# Redesigning a minibinder for an XRE family transcriptional regulator

A proline sits in a short strand near the N-terminus of our target, an XRE family transcriptional regulator, and several side chains of a 94-residue helical minibinder gather around it.

Target sequence: MIPEIDRDRLAMDTRDWLKSTGLSTRNASSAHEGLNPAMISRACSCQVLSAASHLALCTAMGVDPSDYLVFHDRGQRNQAVTASAQRETPRAVP

Starting binder: SLEEVEKELEELAKELEALAIAMGAKSPAEIYAALEKIFKKDPAMARKAIEIMARILEESPERMLELMKTSPRKEVYKFLFTYYIEYLAKAASQ

Co-folded model of the target and the binder:
Amino acid sequence: MIPEIDRDRLAMDTRDWLKSTGLSTRNASSAHEGLNPAMISRACSCQVLSAASHLALCTAMGVDPSDYLVFHDRGQRNQAVTASAQRETPRAVP
Amino acid sequence: SLEEVEKELEELAKELEALAIAMGAKSPAEIYAALEKIFKKDPAMARKAIEIMARILEESPERMLELMKTSPRKEVYKFLFTYYIEYLAKAASQ
């Protein structure tokens, strides 16, 4: 099993989070420790973040980072297997 | 065995937690930033963490996910897992 981060979902959630704040990328990042406009832009563009930046972003959005984990099974047709057994119910984000 | 790898992981996590606290980290974002600095300045410790993460994920991804959610050191475990994923992503792109 190879773990990966679901960057498409992270990008979508990050854009939705910015929308919910009603703030610019700069102002939203200034409100939260460990964020800056460049890393938010990278998240929105499905780019790789440092571990500290990724986790700081999840903290700011109130999302459990395990929600973005996907596992790939090397022994089978490269199908992704989600780390948390795919959420089929409404998300309870703290 | 899982028990042996989990003990090694716990010892590493305790060491990293102590180092982050000594650097003045109090919030989750400060912990993540401190751990990132530690790995940047001590590549041998980062390699040790990668080895331990590879072994725990081979033994039980489920146990690692549990530690990230329930451990008193869960912020350290979140960082270790995320750092490992970013390590794998960089290796795959080469």

The site runs from that proline, target P3, to a helical patch around target A51, A52 and L55. All structures and binding outcomes here are computed, not measured. Each mutant is compared with the parent sequence, the best design so far. Substitutions are always in the binder.

## E17L

Problem: Binder E17, in helix 1, has no steady contact with the target. What does leucine do here?

Solution: The substitution is predicted to be neutral. Leucine makes no lasting contact either, so the parent sequence stays.

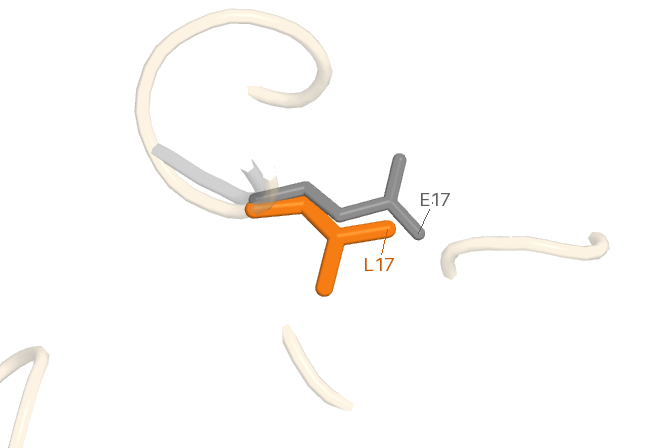
E17L with the old binder overlaid on the new pose, old side chain gray and new orange; target residues, blue in these close-ups, are too distant to be drawn. Only one of the repeated predictions is pictured each time, with dashes for its possible hydrogen bonds; only those that persist from model to model count as bonds in the text.

## P28L/E86R

Problem: Binder P28, in helix 2, grazes target T59, while E86, in helix 5, forms a salt bridge with target R7. How do leucine and arginine fare?

Solution: This mutant is predicted to bind far worse. Position 28 still only grazes T59. The arginine meets target V48 and S50 and hydrogen-bonds to the L49 backbone, but the salt bridge is gone. Binder E36 also loses its hydrogen bond to target S50, and binder K78 leaves target L55 and P65. Reversing the charge near R7 is a plausible cause, though P28L may contribute.

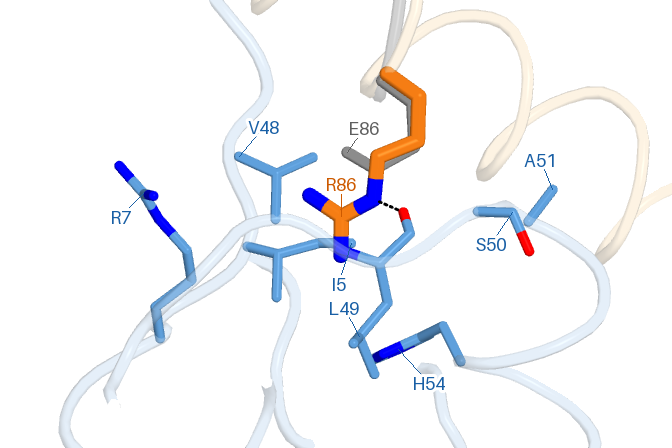
E86R with target R7, V48, L49 and S50.

## Y32D/K78R

Problem: Binder Y32, in helix 2, rests against target A52 and L55, and K78, in helix 5, lies along target L55 and P65. What happens with aspartate and arginine?

Solution: The pair is computed to be highly unfavorable. Aspartate keeps both neighbors, but arginine loses P65, and binder E30 slips off target E33. A carboxylate against nonpolar side chains is probably costly, although either substitution could be responsible.

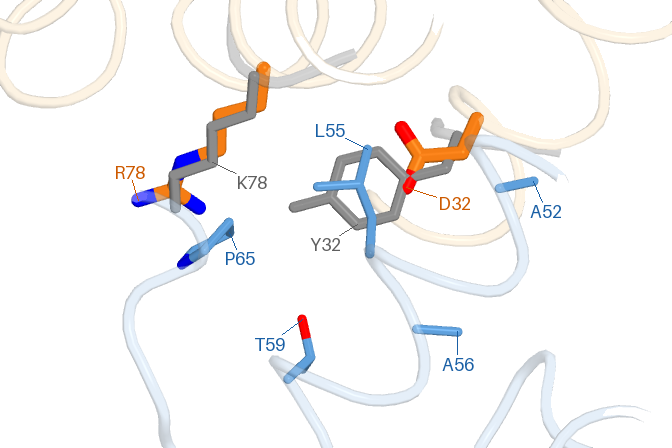
Y32D/K78R with target A52, L55 and P65.

## F81M

Problem: Binder F81, in helix 5, touches target P3, L69 and F71. How does methionine compare?

Solution: F81M is predicted to bind better and becomes the parent sequence. Methionine keeps P3 and L69, losing F71 in this model, while binder L57 now reaches target P3. A flexible hydrophobic chain may let the surrounding residues settle more closely than a rigid ring does.

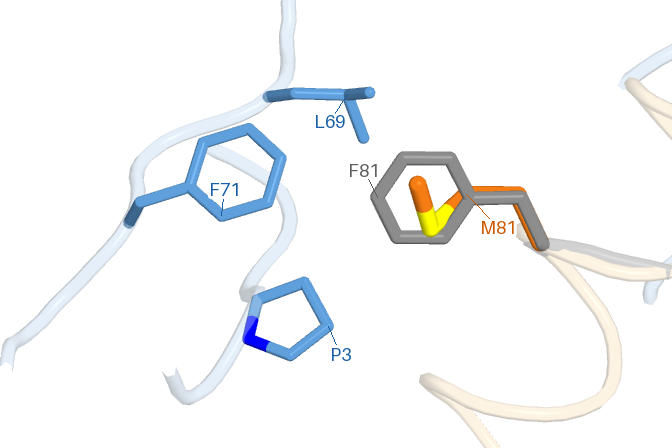
F81M, old binder overlaid on the new pose, with target P3, L69 and F71.

## Y32W/E58L

Problem: Binder Y32 covers target A52 and L55, while E58, in helix 3, has no steady partner. What do tryptophan and leucine bring?

Solution: The mutant is predicted to be strongly deleterious. Tryptophan adds target A56 and T59 to its contacts, and leucine finds none. Elsewhere, binder M68 loses target L69 and binder K78 loses target P65. The larger ring may shift the binder, but its effect cannot be separated from E58L.

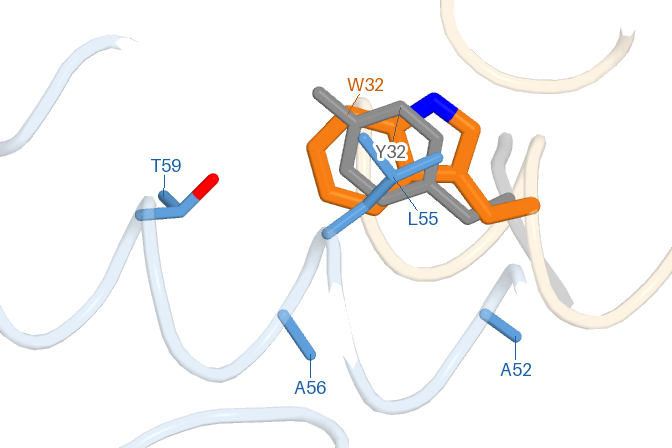
Y32W with target A52, L55, A56 and T59.

## L65Y/A91G

Problem: Binder L65, in helix 4, leans on target F71, and A91, in helix 5, makes no steady contact. What follows from tyrosine and glycine?

Solution: Predicted binding is worse. Tyrosine trades F71 for target S66 and L69, and glycine gains no partner. Losing the leucine's hydrophobic contact could matter, as could glycine's tendency to loosen a helix.

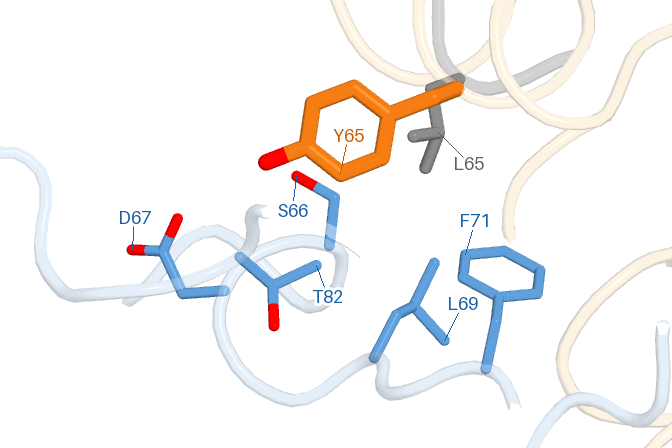
L65Y with target S66, L69 and F71.

## K78Q

Problem: Binder K78 lies against target L55 and P65. Does exchanging it for uncharged glutamine matter?

Solution: The change is predicted to be neutral and is not kept. Glutamine retains both contacts, suggesting that the side chain's carbon stretch matters more than its charge.

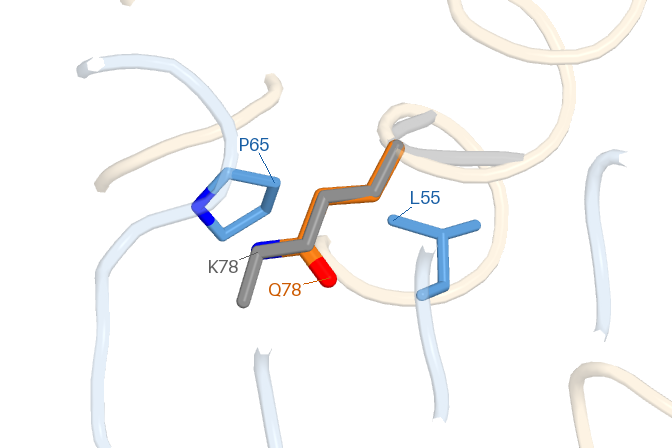
K78Q with target L55 and P65.

## A29V/Y83W

Problem: Binder A29, in helix 2, touches target E33, and Y83, in helix 5, touches target A51. What if both grow larger?

Solution: Computed binding is about the same, so the parent sequence stands. Valine extends to target A56 and T59, tryptophan stays on A51, and binder E36 gains a hydrogen bond to the target A51 backbone. These extra contacts bring no clear net benefit.

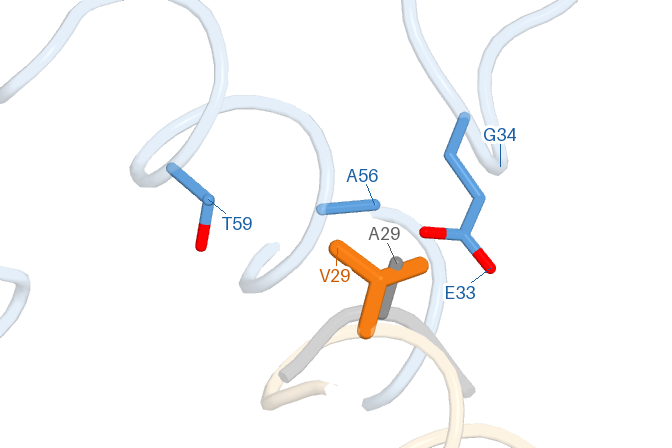
A29V with target E33, A56 and T59.

## L57P

Problem: Binder L57, in helix 3, contacts target P3. What does proline do in its place?

Solution: L57P is predicted to be neutral and is set aside. The P3 contact disappears, so it seems dispensable, and it is unlikely to explain the F81M gain by itself.

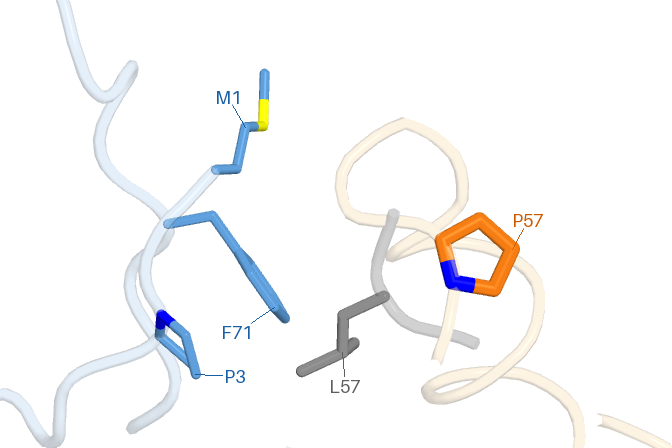
L57P with target M1, P3 and F71.

## L57V

Problem: How does valine compare with binder L57 against target P3?

Solution: Predicted binding again changes little, and leucine stays. Valine touches target P3 and F71, and binder E58 hydrogen-bonds to the target M1 backbone. Position 57 appears tolerant.

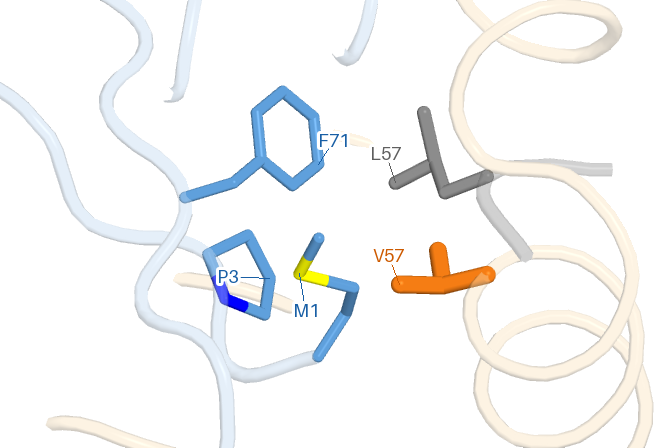
L57V with target M1, P3 and F71.

## K69I

Problem: Binder K69, in helix 4, brushes target D64 and S66. What is the effect of isoleucine?

Solution: It is computed to be neutral and is not adopted. Isoleucine only skims S66, so the lysine's charge probably contributes little near D64.

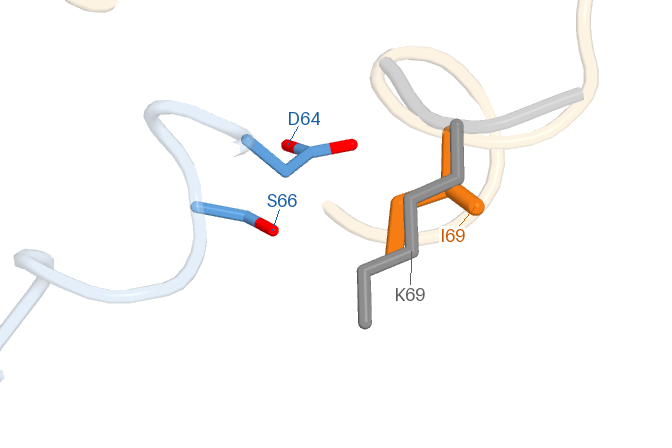
K69I with target D64 and S66.

## S27N/I85R

Problem: Binder S27, in a loop, hydrogen-bonds to target E33. Binder I85, in helix 5, lies across the target strand at P3, E4 and I5. How do asparagine and arginine perform?

Solution: Together they are predicted to bind much worse. Asparagine loses the hydrogen bond. Arginine keeps the strand contacts, adding a salt bridge to E4 and a hydrogen bond to the P3 backbone, but it brings positive charge near target R7. Repulsion, a poorer hydrophobic fit or the lost bond at 27 could outweigh those additions.

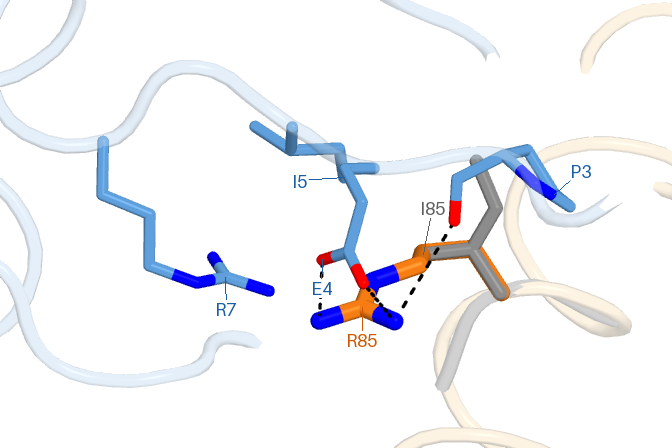
I85R, old binder overlaid on the new pose, with target P3, E4, I5 and R7.

## A29T

Problem: Binder A29 sits against target E33. What does threonine change?

Solution: The substitution is predicted to be neutral, and alanine remains. Threonine still touches only E33, with no new hydrogen bond from its hydroxyl.

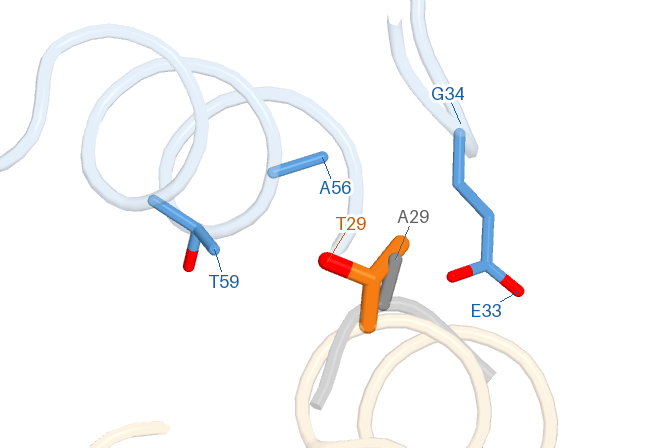
A29T with target E33, A56 and T59.

## Y32F/K69E

Problem: Binder Y32 meets target A52 and L55, and K69 lightly touches target D64 and S66. What do phenylalanine and glutamate do?

Solution: This mutant is computed to be unfavorable. Phenylalanine keeps both contacts, and glutamate just grazes target R87. The contacts do not explain the drop. The missing hydroxyl or a negative charge near D64 might.

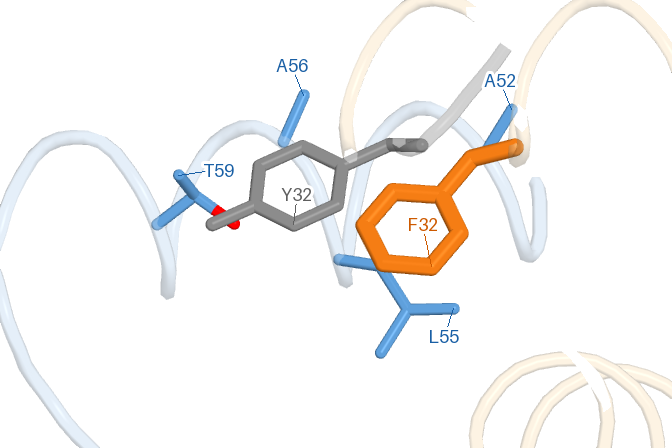
Y32F with target A52, L55, A56 and T59.

## S93D

Problem: Binder S93, at the end of helix 5, has no steady target contact. Does aspartate make a difference?

Solution: S93D is predicted to be neutral and is not retained. Aspartate likewise stays clear of the target.

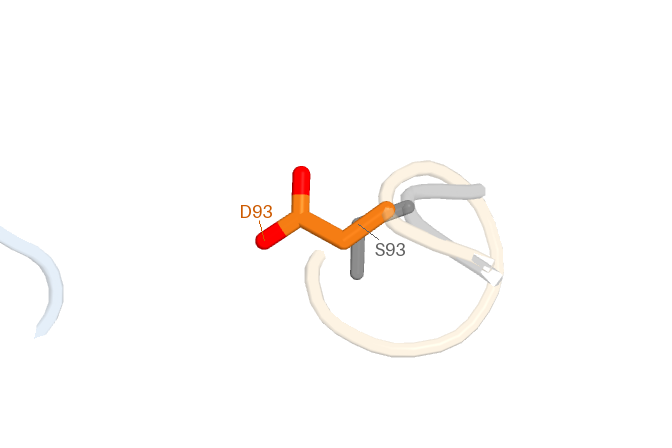
S93D, with no target residue near enough to be drawn.

## A29V/A89E

Problem: Binder A29 touches target E33, while A89, in helix 5, has no steady partner. How does valine fare alongside glutamate?

Solution: The pair is predicted to be beneficial and becomes the parent sequence. Valine again adds target A56 and T59. Glutamate forms a salt bridge with target R7 and rests against target V48. Since A29V/Y83W was neutral, the salt bridge is an appealing explanation, but neither substitution was tested alone.

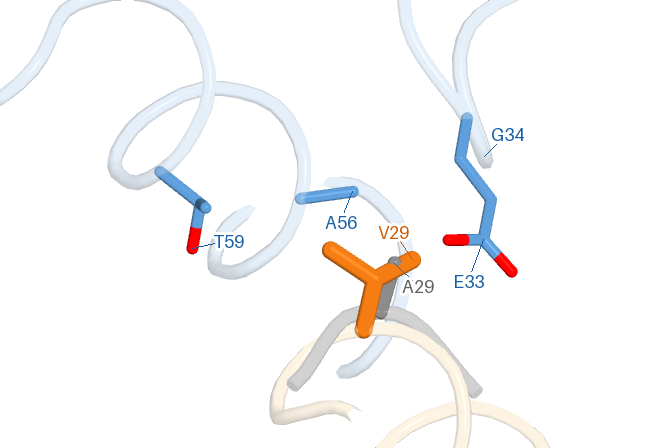
A29V with target E33, A56 and T59.

## Y84I/I85V

Problem: In helix 5, binder Y84 touches target P3, and I85 spans target P3, E4 and I5. What happens with isoleucine and valine?

Solution: Predicted binding is essentially unchanged, so the parent sequence stays. Isoleucine only brushes P3, valine keeps the strand contacts, and binder M68 picks up target S66. Smaller hydrophobic side chains seem adequate here.

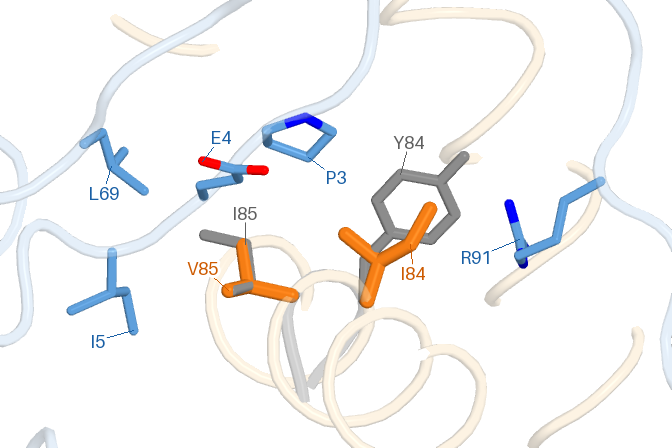
Y84I/I85V, old binder overlaid on the new pose, with target P3, E4 and I5.

## The resulting design

The best design is A29V/F81M/A89E. It is predicted to bind far better than the starting binder, and its interface is modelled with confidence.

Final binder: SLEEVEKELEELAKELEALAIAMGAKSPVEIYAALEKIFKKDPAMARKAIEIMARILEESPERMLELMKTSPRKEVYKFLMTYYIEYLEKAASQ

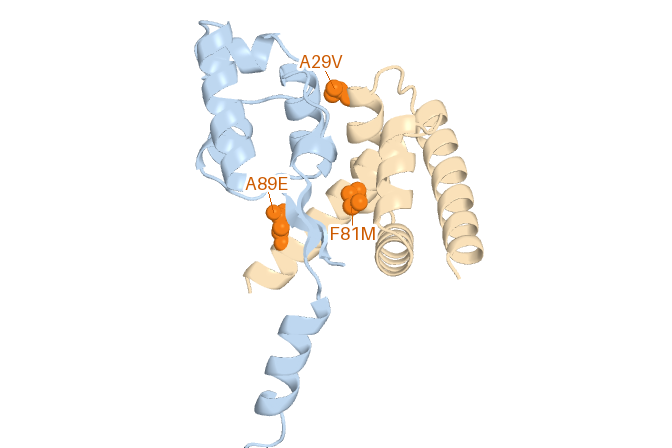
The final complex, target pale blue and binder pale orange, with the side chains that differ from the start as orange spheres.

## What this target wants

The predictions favor a largely hydrophobic helix 5. Binder M81, Y84, I85 and L88 surround target P3, while F79, T82 and Y83 cover target A51. Methionine is preferred to phenylalanine at 81, the only gain traced to a single substitution. Smaller hydrophobic residues are tolerated at 84 and 85, and lysine or glutamine serves at 78.

Near target R7, the models favor acidic residues. In the final design, binder E89 holds the salt bridge, while E86 touches target S50 and hydrogen-bonds to the target A51 backbone. In helix 2, V29 reaches target A56 and T59, Y32 covers target A52 and L55, and E36 hydrogen-bonds to target S50 and the A52 backbone.

The predictions argue against arginine at 85 or 86 and against replacing binder Y32 or L65, though each warning comes from double mutants. Positions 17, 57 and 93 appear forgiving, and extra contacts alone do not guarantee better predicted binding.